The target is a DUF302 domain-containing protein: MFDFTLTTYKKTKELIEDLKKELKEENFGVLWEFELHKKLAEKGLPYNHSVTILEVCNPNAAAKIIAIDPMASYFLPCKIVIIEDTKETKVGVLKLAQLFSHMDSDNVEIKDIAKEIEERLIKIINKVV

The starting antibody Fv, with heavy chain (HC) and light chain (LC) each numbered sequentially: VH: QVQLQESGPGLVKPSETLSLTCTVSGFSVSKYPWHWVRQAPGKGLEWLGVIADPERTNYNTPFTSRLTISVDTSKNQFSLKLSSVTAADTAVYYCARSYHQIGDHWGQGTLVTVSS VL: EIVLTQSPDFQSVTPKEKVTITCRASQSVYNRLHWYQQKPDQSPKLLIKHATELESGIPSRFSGSGSGTDFTLTINSLEAEDAATYYCQQSVTVLPTFGQGTKLEIK

In silico complex, binder last:
């Protein structure tokens, strides 16, 4: 499976507030908050779920990874995806270490950094649900 | 401090509706979520459904056509209705509260027998 | 659906022995695995949350271990009052699932 996803009864607004607090404590910045469902509705394409994407970055980790291999930029910044419907709210991330395993480089340092970032994001999500 | 107590008829005839109420004390029923779980004699725990807020209910797939969970805030109660019952619905019924998706408070349970 | 499979289904046990019960998940549940005790004619009681966290008021002879798919509940020196059925439960989703249960009886 490409994702780590938990579900919660928290609504998107509360979940984002809790995520931003925990992300800051782990030295992640939120670079962008994007409400995809609202953008689709603006274009006349309604969607029956609320979909919000947070682009998050640990700048020290990102700088290290890109210095080793700038092709890693295809997988950065990390995204937290929040999907809310009438029954539940899903929140998750891609398994970053798996994504980097598809790069041509056999760089162990990138894999180790990716694994650490993935584990920290999983810990944050586990704490807020 | 928080207490949950199931109440309702102990005997229900086949094809009728099983109706149970959980009375909550020491805590507001408006502080969701609230669950129903049952246990057939000699069997394991079977989750039935949850009411997570006034407009959000989720039911276990086998029960989606027969189960209704509702809240009465004026009486500090939540309820279960299970229609078209058979002998297979004979069980002890528990109400429960979850906190961070963990069942931390349970009622003592009430046996409902479905029999002619 | 996340299926939790417990082992054994049943075990006859002797007081003062160490008892081990396992729970295997059909997919990773991270640390979101919880253990309940149900004594005869009683409601379930939370023992352990998040795989290893002992609930307040639970005796220290109970412990939990594991992560991902394989989890263990241990009773280090069984007491007669520990004769009960034990269930694991996952909270990865808001739709809980339970293991089928493990019944402990005193020899």
């Amino acid at each position: 499976m490409f994702d780590f996803t938990l579900t919660t009864y928290k609504k998107t607004k509360e979940l984002i507030e809790d995520l931003k607090k925990e992300l800051k404590e782990e030295n992640f910045g939120v670079l962008w908050e994007f409400e995809l469902h609202k953008k689709l509705a603006e274009k006349g394409l309604p969607y029956n779920h609320s979909v919000t994407i947070l682009e998050v970055c640990n700048p020290n980790a990102a700088a290290k990874i890109i210095a080793i291999d700038p092709m890693a930029s295809y997988f950065l910044p990390c995204k937290i995806v929040i999907i809310e419907d009438t029954k539940e709210t899903k929140v998750g991330v891609l398994k970053l270490a798996q994504l980097f395993s598809h790069m041509d480089s056999d760089n162990v340092e990138i894999k180790d950094i990716a694994k650490e970032i993935e584990e920290r994001l999983i810990k944050i999500i586990n704490k807020v649900v | 401090q928080v207490q949950l107590q199931e109440s309702g008829p102990g005997l229900v005839k086949p094809s009728e509706t099983l109706s149970l109420t959980c009375t909550v004390s020491g805590f507001s029923v408006s502080k969701y979520p609230w669950h129903w779980v049952r246990q057939a004699p000699g069997k394991g725990l079977e989750w039935l459904g949850v009411i997570a807020d006034p407009e959000r209910t989720n039911y276990n797939t086998p029960f989606t056509s027969r189960l209704t969970i509702s809240v009465d805030t004026s009486k500090n109660q939540f309820s279960l209705k299970l229609s078209s019952v058979t002998a297979a619905d004979t069980a002890v019924y528990y109400c429960a509260r979850s906190y961070h998706q963990i069942g931390d408070h349970w009622g003592q349970g009430t046996l409902v027998t479905v029999s002619s | 659906e996340i299926v939790l499979t417990q082992s054994p289904d049943f075990q006859s046990v002797t007081p003062k022995e160490k008892v081990t019960i396992t729970c295997r998940a059909s997919q990773s549940v991270y640390n979101r695995l919880h253990w309940y005790q149900q004594k005869p004619d009683q409601s379930p009681k939370l023992l352990i949350k998040h795989a290893t966290e002992l609930e307040s008021g639970i005796p220290s002879r109970f412990s939990g271990s594991g992560s991902g798919t394989d989890f263990t509940l241990t009773i280090n020196s069984l007491e007669a009052e520990d004769a009960a059925t034990y269930y694991c439960q996952q909270s990865v989703t808001v739709l809980p699932t339970f293991g089928q249960g493990t019944k402990l009886e005193i020899k």

All structures and binding outcomes here are predicted by a computer model rather than measured.

As a variant of the starting design, HC Arg56Gln is predicted to be a weaker binder. In CDR-H2, the arginine hydrogen-bonds to the backbone of target Tyr9, Asp85 and Thr86 and forms a salt bridge with Glu84. Glutamine cannot be placed reliably, but being shorter and neutral, it probably loses more than it gains by easing repulsion from nearby target Lys11. The starting design remains the incumbent, the best design so far.

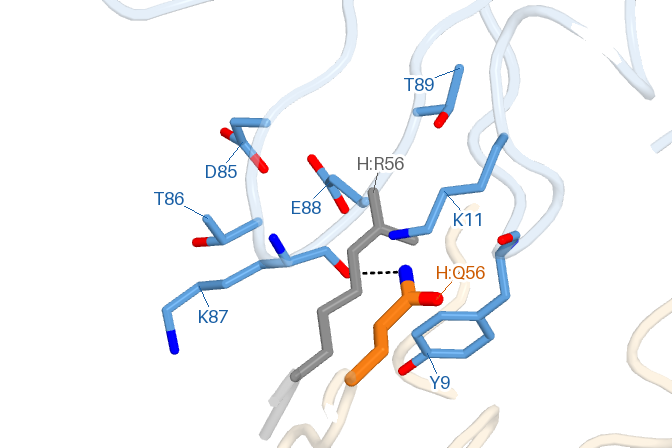
HC Arg56Gln, with the old side chain in gray, the new one in orange, and target residues including Tyr9, Lys11, Asp85 and Thr86 in blue. Dashes in these pictures mark polar contacts in a single prediction; the description keeps to bonds found in a majority of the models.

Consider HC Asp53Asn + HC Asn58Leu. Relative to the incumbent, predicted affinity is sharply lowered. Within CDR-H2, Asp53 pairs with the charge of target Lys11, and Asn58 rests against target Lys87. Removing the negative charge or putting a hydrophobic group beside a lysine could each hurt, but the mutant's structure is uncertain and the two effects cannot be separated.

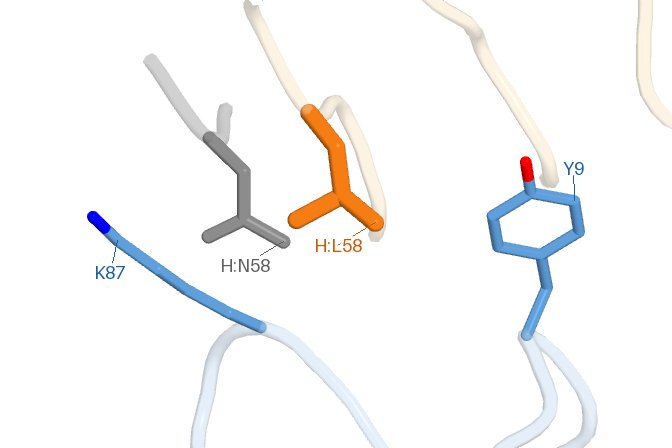
HC Asn58Leu beside target Tyr9 and Lys87.

The mutant HC Pro54Asp + LC Val92Ala outperforms the incumbent in predicted binding. In CDR-H2, the proline makes no steady contact, while the aspartate grazes target Lys11. In CDR-L3, alanine keeps valine's backbone-to-backbone hydrogen bond with target Thr7.

Elsewhere, LC Gln27 and Ser28 gain contact with target Met1 and Phe4, respectively, while HC Asp53 and Arg56 lose their salt bridges and Arg56 its bond to target Asp85. Closer seating of the LC may outweigh those losses, though neither change can be credited alone. Both are carried forward.

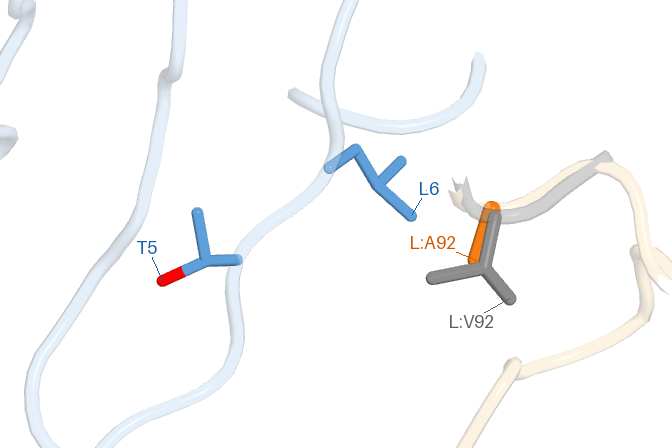
LC Val92Ala near target Thr5 and Leu6.

With LC Thr93Phe, the modelled hold on the target is tighter. Threonine at this CDR-L3 position only brushes target Thr7, whereas phenylalanine lies against it. The larger side chain plausibly covers more of that strand residue, whose methyl group offers a small nonpolar surface. This mutant becomes the incumbent.

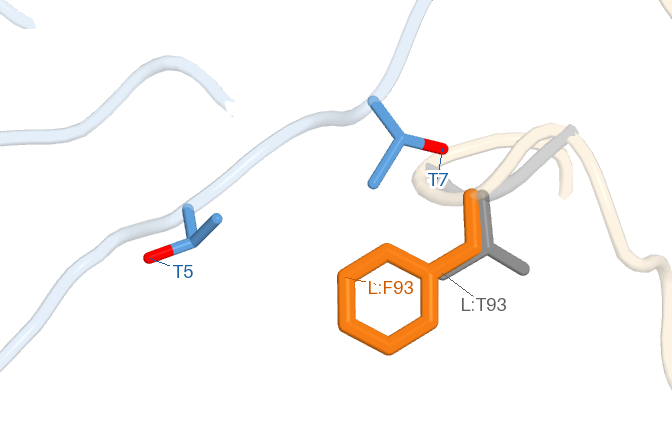
LC Thr93Phe with target Thr5 and Thr7.

Following LC Phe93His, predicted binding is essentially unaltered. Histidine sits against target Thr7 as phenylalanine does, suggesting that a more polar ring serves equally well provided it reaches the strand. The incumbent keeps phenylalanine.

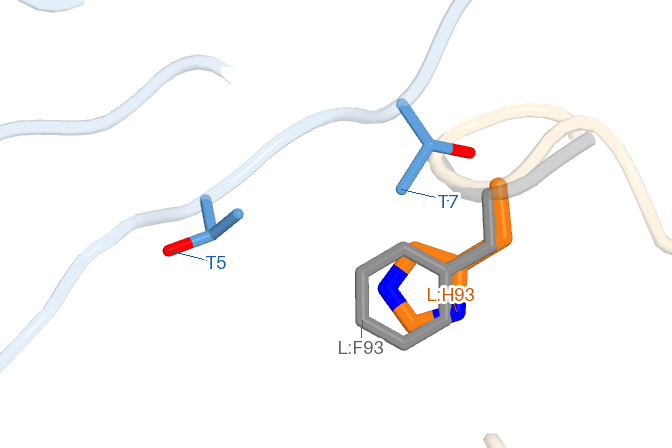
LC Phe93His with target Thr5 and Thr7.

Made in the present incumbent, HC Arg56Gln is predicted to give a much weaker binder. Here arginine hydrogen-bonds to the backbone of target Tyr9 and lies against Tyr9, Thr86 and Lys87, while glutamine again has no dependable placement. The salt bridge to target Glu84 is already gone, so arginine's value apparently extends beyond that charge pair, perhaps to its reach and hydrogen bonding.

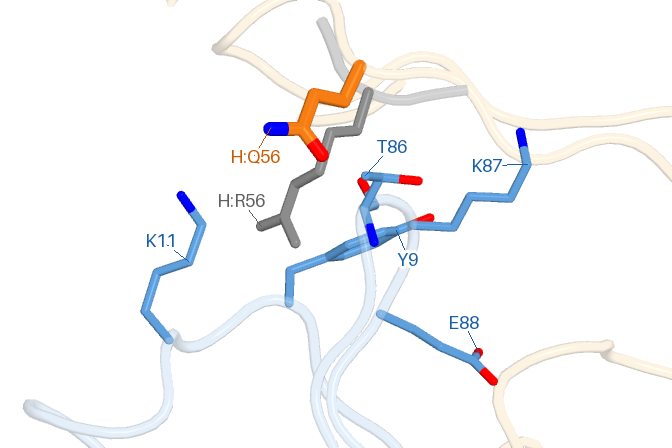
HC Arg56Gln laid onto the earlier design's pose, with target Tyr9, Lys11, Thr86 and Lys87.

Consider LC Tyr30His + LC Phe93Thr. Computed affinity falls far below the incumbent's. Tyr30, in CDR-L1, spans target Phe4 on a strand and Ile122, Lys123 and Asn126 on a helix, while Phe93 covers target Thr7. The model settles on no clear arrangement for this mutant. Returning to threonine undoes an earlier gain and probably contributes, but this pair cannot reveal the histidine's share.

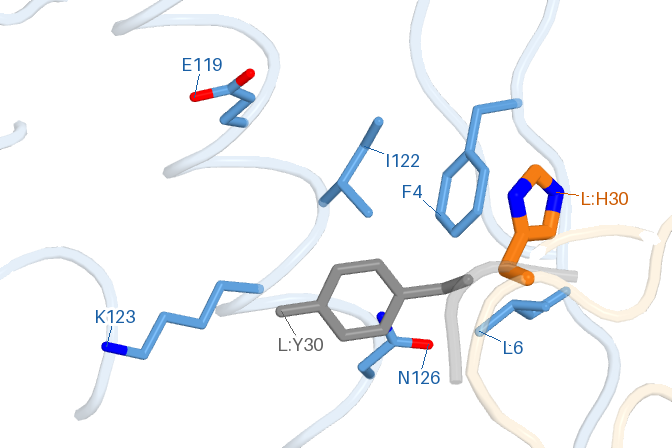
LC Tyr30His among target Phe4, Ile122, Lys123 and Asn126.

The mutant HC Val50Trp underperforms the incumbent by a wide margin in predicted binding. This CDR-H2 valine scarcely reaches target Tyr9. Tryptophan makes fuller contact, and LC Arg32 gains packing against target Asn126, but HC Ala52 and Arg56 both lose their packing against Tyr9, and Arg56 also parts from target Lys87. The bulky indole seems to win its contact by crowding out its neighbours, so always check what a new contact displaces.

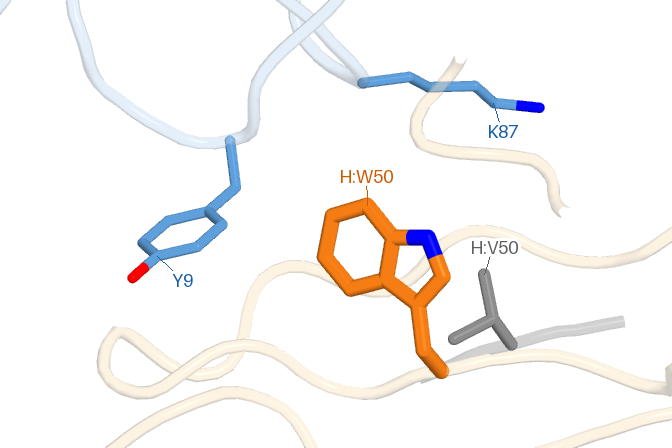
HC Val50Trp beside target Tyr9 and Lys87.

With LC Phe93Met, the expected hold is about as tight as before. Methionine preserves the contact with target Thr7 without a ring. Since phenylalanine, histidine and methionine fare alike and the shorter threonine does worse, reach appears to matter more than aromaticity. Phenylalanine stays.

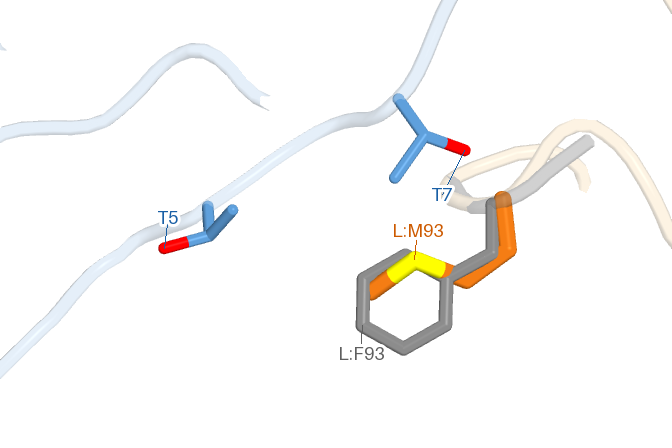
LC Phe93Met with target Thr5 and Thr7.

Following HC Arg56Ile, predicted binding is greatly reduced. The mutant has no trustworthy bound structure, but a branched hydrocarbon cannot reproduce arginine's side-chain hydrogen bonding to the target Tyr9 backbone. With both polar and nonpolar replacements losing, the position seems to need length together with a donor at the tip.

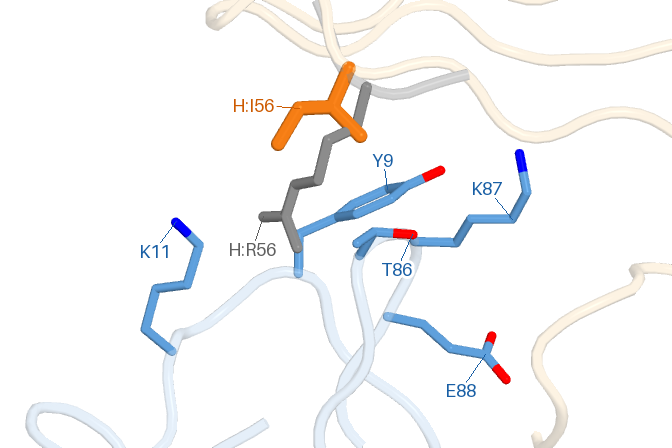
HC Arg56Ile laid onto the earlier design's pose, with target Tyr9, Lys11, Thr86 and Lys87.

As a variant of the incumbent, LC Phe93Tyr + LC Val94Phe is expected to be a far weaker binder. Phe93 contacts target Thr7, while its CDR-L3 neighbour Val94 makes a backbone hydrogen bond to Thr7 and nestles against target Thr7, Thr8, Tyr9 and Glu88. The new contacts are uncertain. Given the tolerance of position 93, an oversized ring at 94 is the likelier cause, although neither change is tested alone.

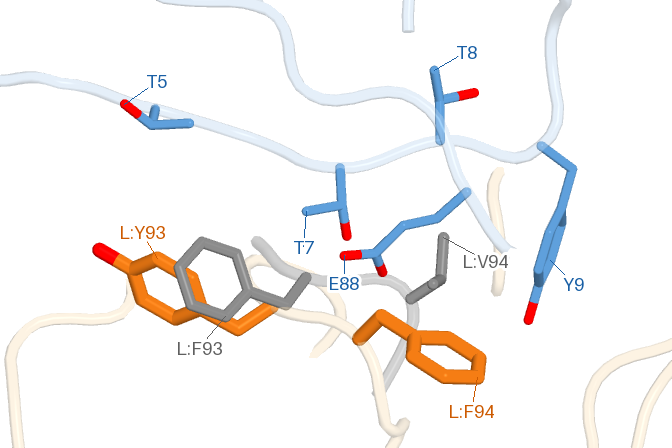
LC Phe93Tyr + LC Val94Phe with target Thr7, Thr8, Tyr9 and Glu88.

Consider LC Arg32Asp + LC Ala92Ser. Against the incumbent, modelled affinity drops steeply. Arg32, in CDR-L1, leans on target Leu6 and hydrogen-bonds to both the backbone and side chain of target Asn126, while Ala92 supplies a backbone bond to target Thr7. A short, acidic aspartate is unlikely to replace arginine's donors. Still, the mutant cannot be positioned with confidence, and serine may share the blame.

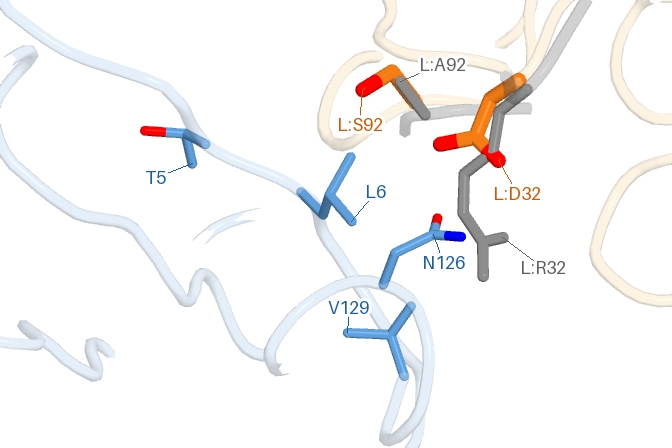
LC Arg32Asp + LC Ala92Ser laid onto the earlier design's pose, with target Thr5, Leu6, Asn126 and Val129.

The mutant LC Ala92Pro falls far short of the incumbent in predicted binding. The backbone bond to target Thr7 survives, so the residue's own contact does not explain this. However, LC Gln27 and Ser28 let go of target Met1 and Phe4, while HC Asp54 gains contact with target Lys11 and HC Arg56 with target Asp85 and Glu88. Proline's rigid ring may shift the binder, trading LC contacts for less useful HC ones.

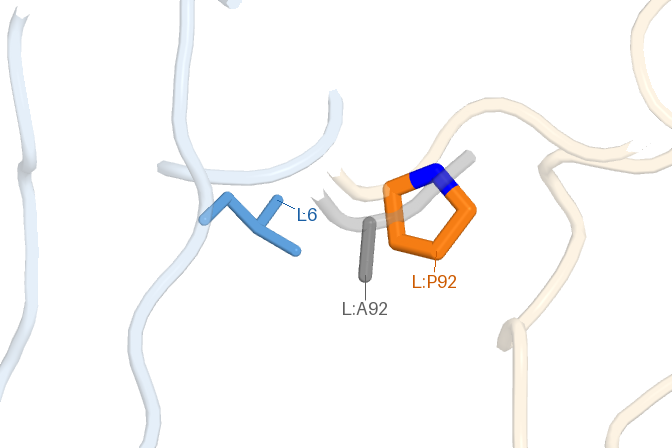
LC Ala92Pro beside target Leu6.

With HC Ala52Val, the computed hold on the target is tighter. Both side chains meet target Tyr9 from CDR-H2, and valine's two extra carbons probably fit more snugly against the aromatic ring. The gain comes despite the loss of a hydrogen bond from HC Asn58 to the backbone of target Lys87. The change is carried forward.

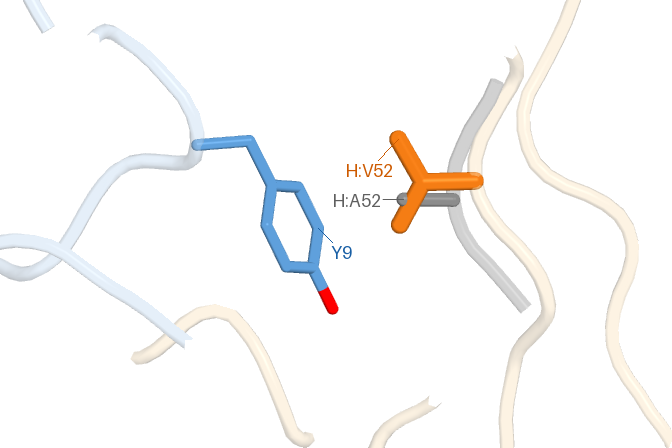
HC Ala52Val beside target Tyr9.

Following LC Tyr30His, this time alone, predicted binding is strongly reduced. Histidine retains tyrosine's contacts with target Phe4, Ile122 and Asn126 but misses Lys123. Its smaller, more polar ring presumably covers this partly hydrophobic patch less well, and the incumbent keeps tyrosine.

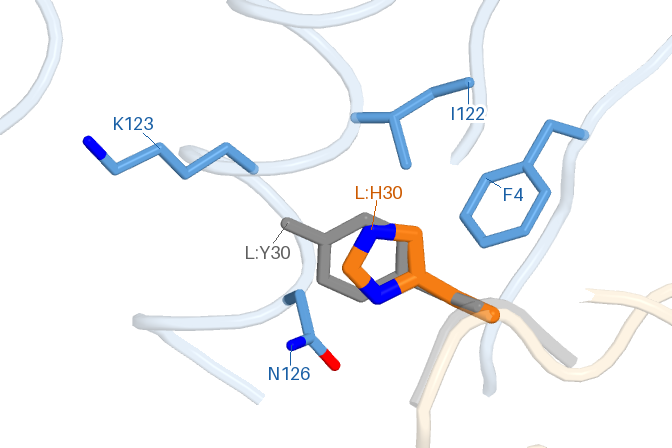
LC Tyr30His with target Phe4, Ile122, Lys123 and Asn126.

The best design overall carries HC Ala52Val + HC Pro54Asp + LC Val92Ala + LC Thr93Phe. It is predicted to bind far better than the start, and its interface is modelled with confidence.

Its sequence: VH: QVQLQESGPGLVKPSETLSLTCTVSGFSVSKYPWHWVRQAPGKGLEWLGVIVDDERTNYNTPFTSRLTISVDTSKNQFSLKLSSVTAADTAVYYCARSYHQIGDHWGQGTLVTVSS VL: EIVLTQSPDFQSVTPKEKVTITCRASQSVYNRLHWYQQKPDQSPKLLIKHATELESGIPSRFSGSGSGTDFTLTINSLEAEDAATYYCQQSAFVLPTFGQGTKLEIK

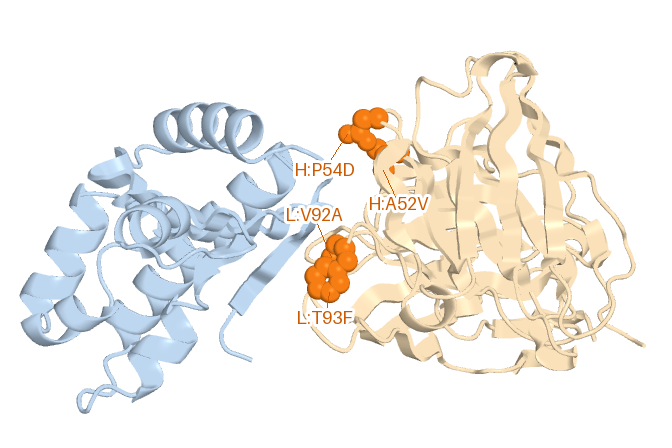
The whole final complex, with the target in pale blue, the binder in pale orange, and side chains that differ from the start as orange spheres.

The predictions favor a binder that follows the target from Phe4 to Tyr9 while also holding the helix around Asn126. At that helix, they favor a broad aromatic ring at LC Tyr30 and appear to favor hydrogen bonding from LC Asn31 and Arg32, though Asn31 is never varied and Arg32 only in a pair. Along the strand at target Thr7, the preferred combination is a small alanine at LC 92, a side chain with enough reach at LC 93 (phenylalanine, histidine or methionine), and a compact valine at LC 94. The preferences for that alanine and valine rest partly or wholly on paired changes. Around target Tyr9, the predictions favor modest hydrophobic bulk at HC Val52 and the long hydrogen-bond donor HC Arg56.

They disfavor glutamine or isoleucine at HC 56, tryptophan at HC 50, histidine at LC 30 and proline at LC 92. Less certainly, they also argue against an acid at LC 32, a large ring at LC 94, and asparagine at HC 53 together with leucine at HC 58. Added bulk seems to help where it fills out a contact with target Thr7 or Tyr9 while leaving the neighbouring packing in place.